# A minibinder against a Bacillota DUF5659 protein

The starting design is a 66-residue minibinder with three helices and an acidic N-terminal tail. It rests its first two helices, and the loop between them, against a largely helical surface of its target, a DUF5659 domain-containing protein from Bacillota. All structures and binding outcomes here are computed rather than measured.

Target sequence: MSEKKQGAPVKERTGFVTGDLNVATVLAYFDFPYTTRQTDRGTEFTFTNREDGVDVFEFATKRMKYDASLTVSVGKFLSLRKKLAQASRATSKK

Starting design: DDDDDDDDDLSFELLMAIKEQFPEEELGPRGLRAFLEALERAEEEYSKSKRIRREEIIAFFEELFA

The predicted pose of the binder on its target:
Amino acid sequence: MSEKKQGAPVKERTGFVTGDLNVATVLAYFDFPYTTRQTDRGTEFTFTNREDGVDVFEFATKRMKYDASLTVSVGKFLSLRKKLAQASRATSKK
Amino acid sequence: DDDDDDDDDLSFELLMAIKEQFPEEELGPRGLRAFLEALERAEEEYSKSKRIRREEIIAFFEELFA
């Protein structure tokens, strides 16, 4: 009976979903693979784990907030952000 | 050809100004968070006023990166 809570819904930690362009850009900057899906609110990005085994969920929720060794080049980040924004607009265009 | 018709010019000029002024600036987690918040605010201000000059944007981020 109470045992069902132990086997409660397994959280899908193999991916990280966001519609926030800034968050998506950070994850793409650190080479997380992703796919996009069009929604009525815009483009939704679904990131998955890197091939080297880095967990995208843990990275997105913990490491990018607390790991001081992670650095982002402003110029590179802004170029990537523009690229993602353009891709988002292109996929929403009919 | 599908890249010219959006509000690209507003956000693009903001981003290019920052990129040109701070091309080698690197941010850790705290700096990145502050940068993203500042970027959203700057885009918001620019969209409202249409008067934010490149120098004002650069000064704002220069203070942030100090």

Helix 1 lays F12, I18 and K19 along the target's G75–K82 stretch. In the loop, E25 and L27 form backbone hydrogen bonds with target V74 and V72. Helix 2 begins with P29 against target K65, D67 and A68, then presents L32, F35 and L36 to a mostly hydrophobic patch around target V26 and F77. Each mutant is made from, and compared with, the best design so far.

## Helix 2 and its neighboring loop

Would you expect P29L, at the start of helix 2, to loosen the binder's hold on the target? No, the predicted hold is about the same. Proline lies against target K65, D67 and A68, whereas leucine reaches target F30, M64 and L70 and makes a backbone hydrogen bond with L70. Meanwhile, binder L32 loses target V26 and binder F35 loses target F77. Gains and losses may cancel, and the starting design stays.

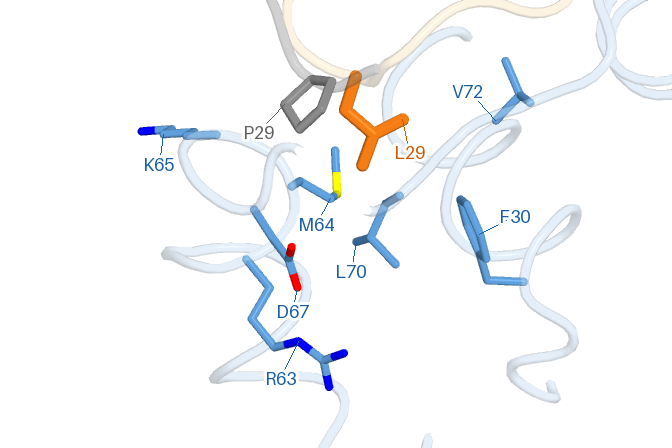
P29L near target M64, K65 and L70, with the old side chain gray, the new one orange and the target's residues blue. Dashes in these pictures mark polar contacts in a single prediction; only those that persist from model to model count as bonds in the text.

Do D8Q in the tail and F35L in helix 2 make the association less stable? Yes, it is predicted to become less stable. D8 forms a salt bridge with target R89, and F35 covers target V74, F77 and L78. The mutant cannot be placed reliably on the target. Losing either the charge or the broad aromatic ring could be responsible.

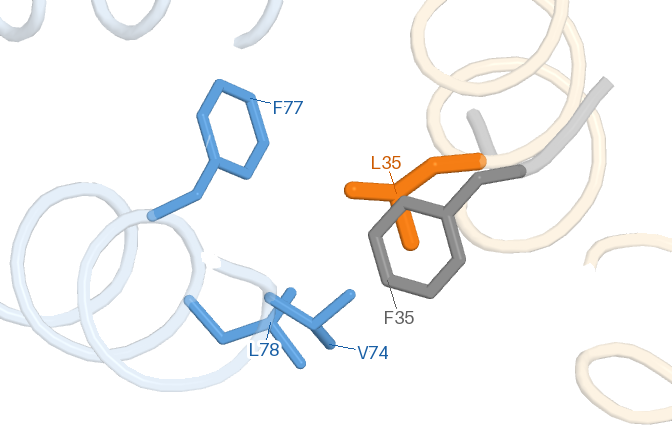
F35L with target V74, F77 and L78.

True or false: E26Y in the loop and E40S in helix 2 would boost affinity. False; predicted affinity goes down. E26 only grazes target T71, V72 and S73, and E40 sits near the similarly charged target D20. Removing that repulsion might seem helpful, but the mutant has no dependable bound position, and the old contacts do not explain why.

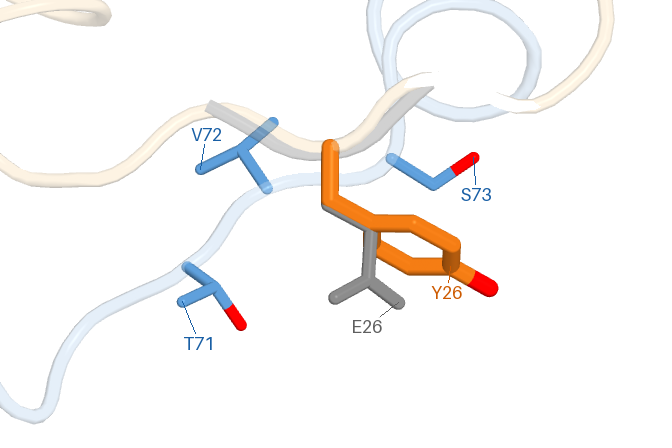
E26Y beside target T71, V72 and S73.

## Helix 1 and the central loop

Are M16D in helix 1 and P23A in the loop expected to be affinity-enhancing or affinity-reducing? They are expected to be enhancing. M16 has no lasting target contact, while aspartate comes just within reach of target K82. P23 skims target S73 and G75, while alanine makes a backbone hydrogen bond with G75. Unlike proline, alanine has a backbone NH to donate, which may help, though neither change is tested alone. Binder F12 also gains target Q86, and both changes are carried forward.

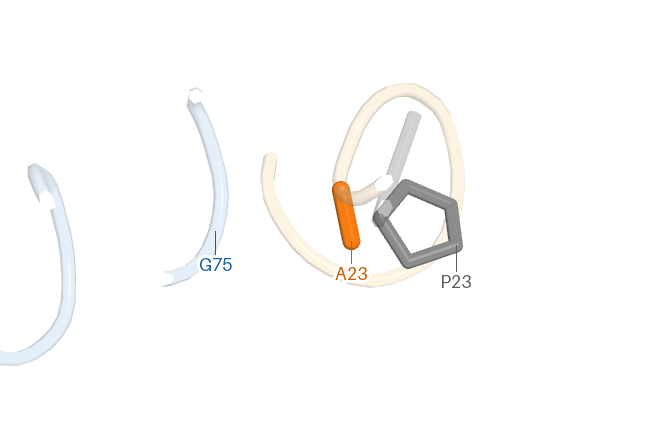
P23A next to target G75.

Should I expect L27V in the loop and L32R in helix 2 to boost binding? No, expect a decline. Valine keeps L27's backbone bond to target V72 and its contact with V74. Arginine keeps L32's contacts with target V26 and F77 and adds a hydrogen bond to the target M64 backbone. However, binder F35 loses F77, and binder E43 loses its salt bridge with target R81. A charge in this greasy patch may cost more than the new bond repays.

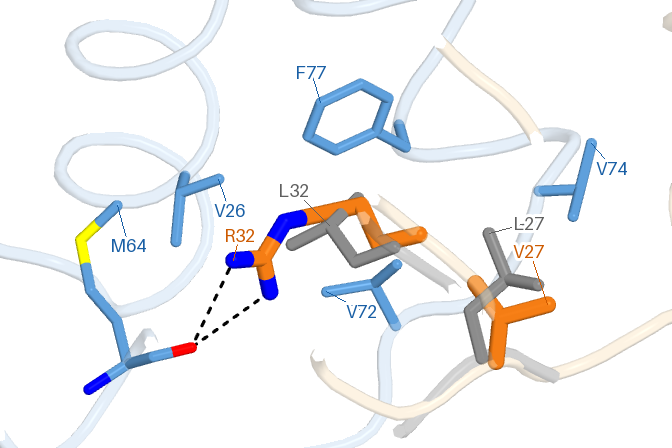
L32R and L27V among target V26, M64, V72, V74 and F77.

Would you expect F22D at the end of helix 1 and E25S in the loop to loosen the hold? Yes, the predicted hold loosens greatly. F22 lightly touches target V74, and E25 bonds to that residue's backbone. No convincing complex emerges for the mutant. Serine could in principle make the same bond, so one possibility is that replacing a hydrophobic ring with a charge unsettles the structure supporting the loop.

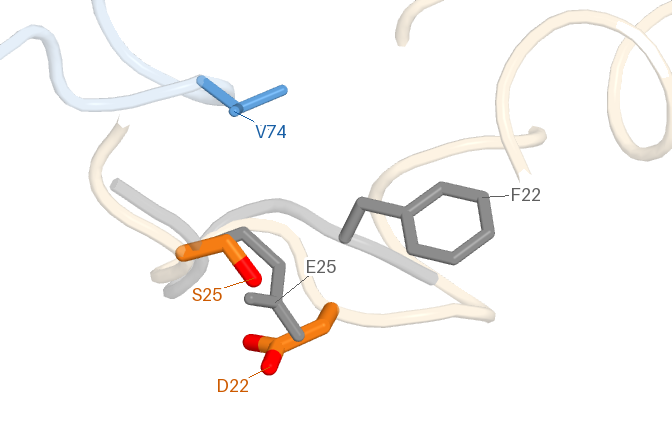
E25S and F22D near target V74.

## The binding face of helix 2

Does L36F, in the middle of helix 2, make the association less stable? No, it is predicted to become more stable. Leucine touches target N22 and F77, and phenylalanine keeps both while extending to target V26. The larger ring probably fills this patch more completely. Binder P29 also gains target Y66, although binder L32 gives up F77 and a tail salt bridge from D5 to target R89 disappears. This lone change joins the best design so far.

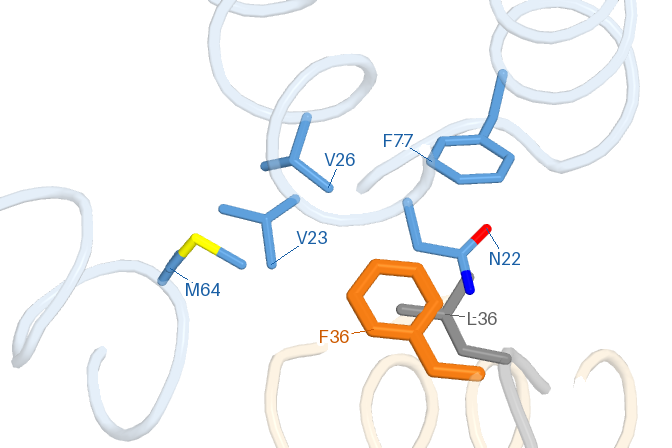
L36F among target N22, V23, V26, M64 and F77.

True or false: with F36 in place, P29L would boost affinity. False; predicted affinity falls sharply. Proline now nestles against the target's whole M64–A68 stretch, and the leucine mutant finds no well-defined position. A change that is neutral in the starting design is costly here, perhaps because the intervening changes favor a seating that suits proline's compact ring.

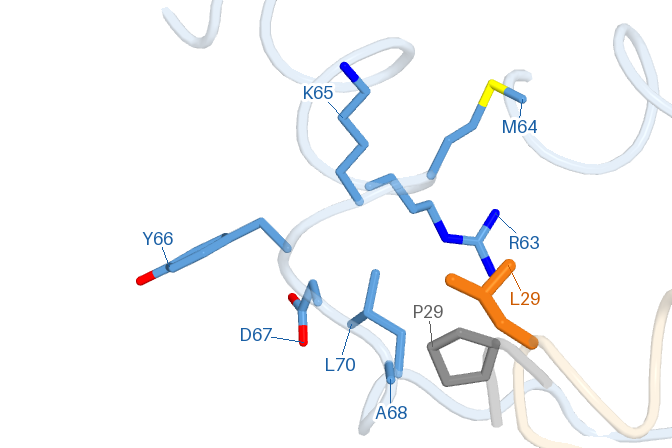
P29L beside target R63 through A68 and L70.

Are P29L and L32M, both early in helix 2, expected to enhance or reduce affinity? They are expected to reduce it greatly. Leucine retains proline's contacts with target M64–A68, and methionine retains L32's with target V26 and V72, so the contacts do not explain the drop. P29L is the likelier cause, given its result alone in this same design.

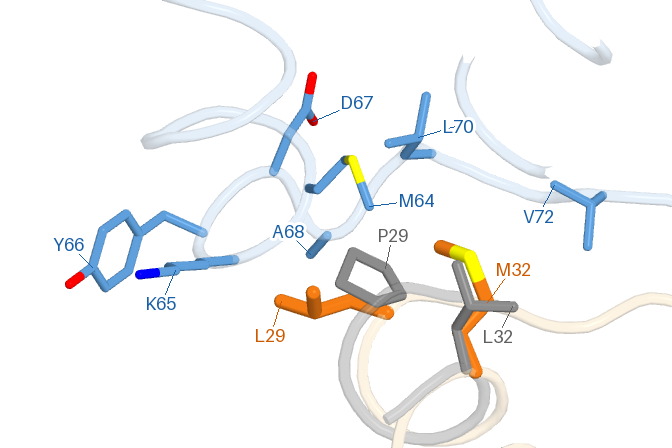
P29L and L32M with target M64 through A68, L70 and V72.

Should I expect E26D in the loop and P29I in helix 2 to boost binding? No, a decline is predicted. The shorter aspartate still brushes target V72 and S73 but no longer T71. Isoleucine touches target M64, K65 and L70, giving up proline's contacts with Y66, D67 and A68. Its branched side chain may fit this turn less well, though E26D could share the blame.

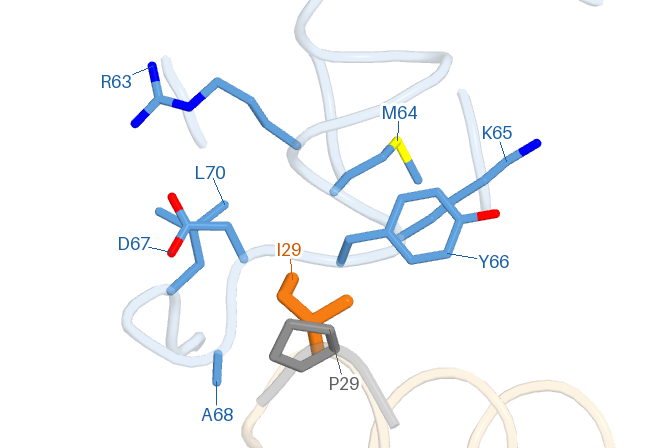
P29I beside target R63 through A68 and L70.

## The rim of the interface and beyond

Would you expect E26V in the loop, with L32M and E43K in helix 2, to loosen the hold? No, the predicted hold tightens. Valine settles against target T71, which glutamate only grazes, and methionine keeps leucine's contacts with target V26 and V72. Lysine replaces a salt bridge to target R81 with a like-charge pairing, but binder D9 now bridges to R81 instead. Binder K19 and L27 gain packing against target G75 and V72, and binder E40 is no longer close to target D20. Better packing may outweigh the repulsion, but no single change can take the credit. All three are carried forward.

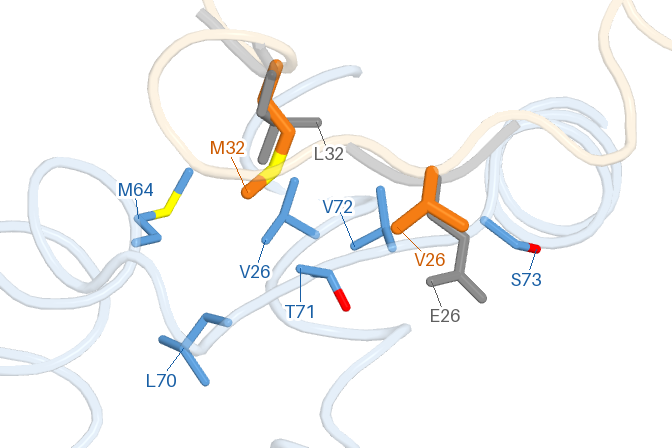
L32M and E26V near target V26, M64 and L70 through S73.

Do D2P in the tail and A23P in the loop make the association less stable? Yes, predicted stability drops. Position 2 has no persistent target contact either way. Restoring proline at 23 removes the backbone hydrogen bond with target G75, and binder F35 loses target V74. This supports the inference that position 23 benefits from a free backbone NH.

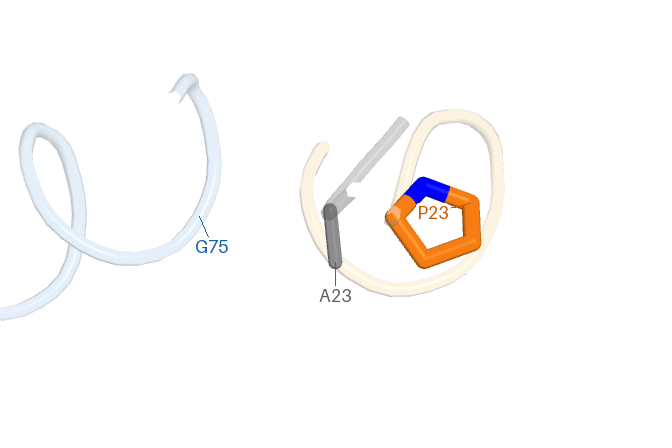
A23P next to target G75.

True or false: S47A in helix 2 and A66Q at the C-terminus would boost affinity. True, predicted affinity goes up. Neither position holds a contact with the target before or after, so the interface offers no explanation. Alanine favors helices more than serine does and might steady the binder's fold. Both changes are kept.

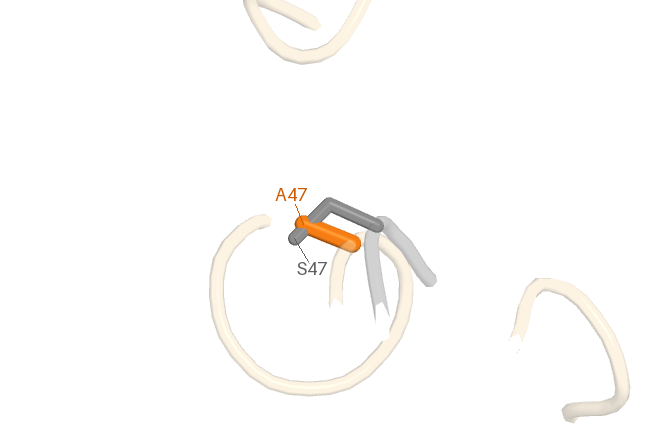
S47A, with no target residue close enough to be drawn.

Are E40N and Y46S, both in helix 2, expected to be enhancing or reducing? They are expected to reduce affinity. Position 40 just brushes target N22 with either side chain, and position 46 stays clear of the target. Binder E25 gains packing on target V74 and binder K43 is no longer near target R81, neither of which explains a loss. Asparagine and serine are relatively poor helix formers, so the cost may lie within the binder.

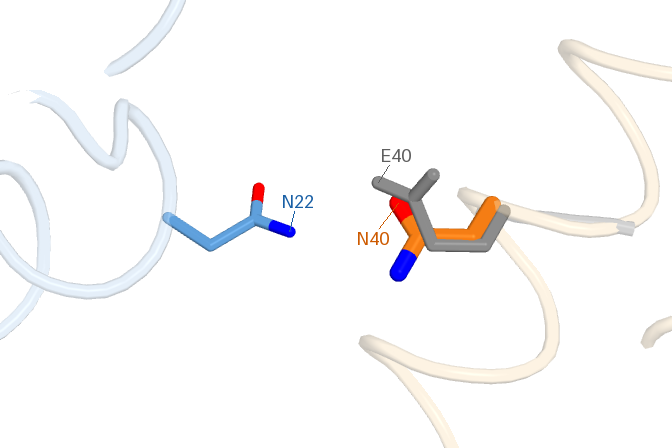
E40N near target N22.

## Contacts along the helices and loop

Should I expect P29L to boost binding now that M32 sits a turn away? No, expect a steep decline. Leucine touches the same target M64–A68 stretch as proline, but binder M32 loses target V26. That seems a small loss for so large an effect. Proline's rigidity at the start of the helix may matter in ways that contacts do not reveal.

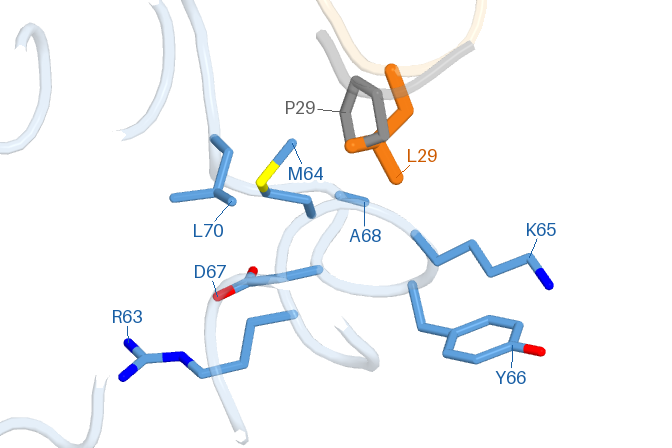
P29L with target R63 through A68 and L70.

Would you expect P29L together with A34R, also in helix 2, to loosen the hold? Yes, it is predicted to loosen greatly. Position 34 does not engage the target with either side chain. Leucine leaves target K65–A68 and touches M64 and L70. Binder F12, L27 and F35 lose target Q86, V72 and F77 respectively, although binder D8 gains a salt bridge with target R89. Such scattered losses suggest that the whole binder shifts.

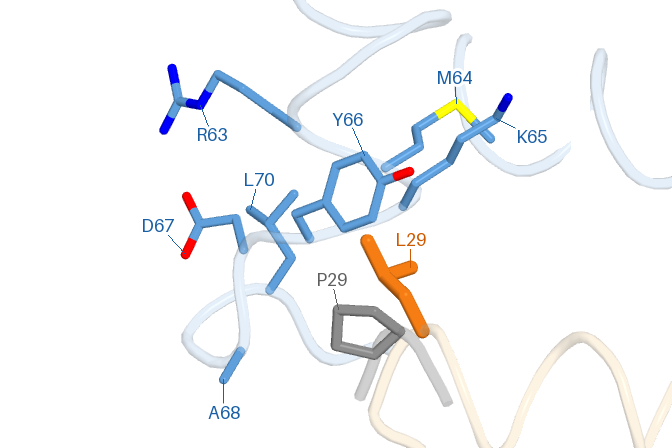
P29L alongside target R63 through A68 and L70.

Do D9S in the tail, D16P in helix 1 and F36A in helix 2 make the association less stable? Yes, it is predicted to be far less stable. D9 and D16 form salt bridges with target R81 and K82, and F36 covers target N22, V26 and F77. The mutant's placement is too uncertain to describe. It sheds both charges and the ring while putting proline inside a helix, and any of these could hurt.

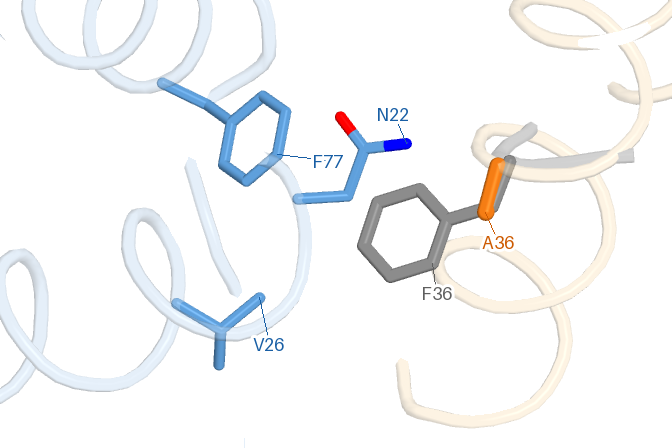
F36A with target N22, V26 and F77.

True or false: D16N in helix 1 and E25A in the loop would boost affinity. False; predicted affinity goes far down. Neutral asparagine loses aspartate's salt bridge with target K82. Alanine keeps E25's backbone bond to target V74 and adds packing there, while binder P29 loses target Y66. The missing bridge is a plausible cause, but E25's own charge may also matter.

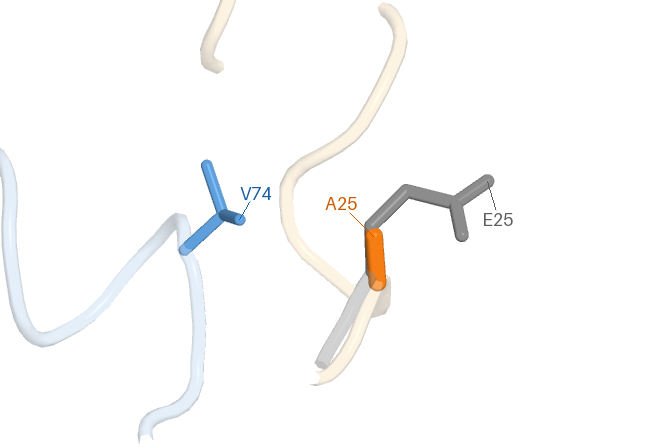
E25A next to target V74.

Are P29L in helix 2 and F61V in helix 3 expected to enhance or reduce affinity? They are expected to reduce it greatly. P29 lies along target M64–A68, F61 makes no regular target contact, and the mutant yields no trustworthy bound arrangement. P29L alone already causes a large predicted loss in this design, so the effect of shrinking F61 is unclear.

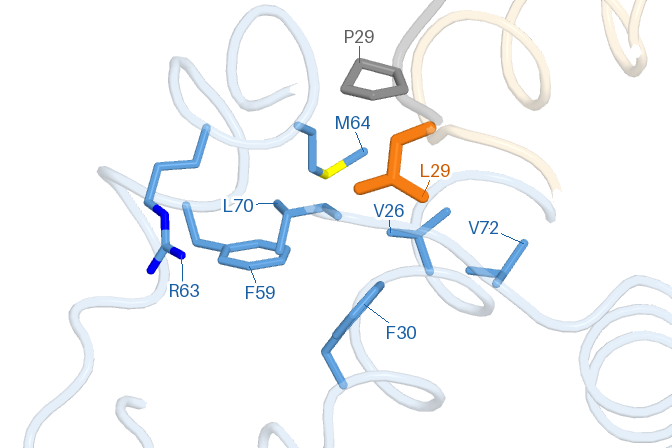
P29L near target V26, F30, F59, R63, M64, L70 and V72.

## What this target wants from a binder

The best design overall carries M16D, P23A, E26V, L32M, L36F, E43K, S47A and A66Q. It is predicted to bind far better than the starting design, with a confidently modelled interface.

Final design: DDDDDDDDDLSFELLDAIKEQFAEEVLGPRGMRAFFEALERAKEEYAKSKRIRREEIIAFFEELFQ

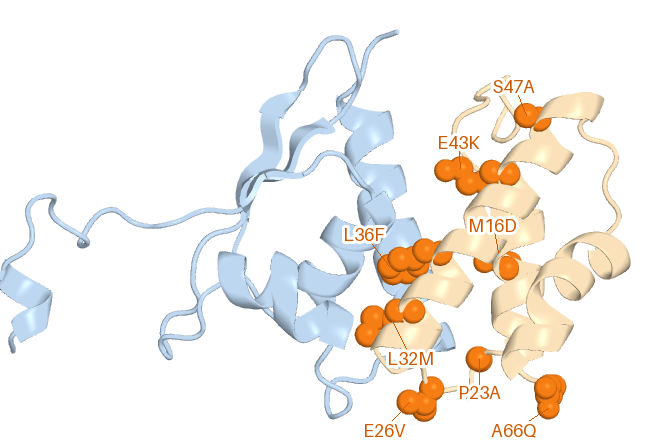
The whole final complex, with the target pale blue, the binder pale orange and the side chains that differ from the start as orange spheres.

The predictions favor a hydrophobic face on helix 2, with F35 against target V74, F77 and L78, leucine or methionine at 32, and phenylalanine at 36 reaching target N22, V26 and F77. The ring at 36 is the only gain traced to a single change. They also favor proline at 29 against target M64–A68: leucine is tolerated there in the starting design but is very costly in the improved ones.

In the loop, the favored designs use the backbones of binder A23, E25 and L27 to hydrogen-bond with the target's V72–G75 stretch, with binder V26 resting on target T71. Binder F12, I18 and K19 line the adjoining target helix, and acidic D9 and D16 pair with target R81 and K82.

The predictions argue against proline at 23, arginine at 32, smaller side chains at 22, 35 or 36, and removing the acids at 16 and 25. These warnings come mostly from combined changes, so each is less certain than the case for keeping P29 and F36.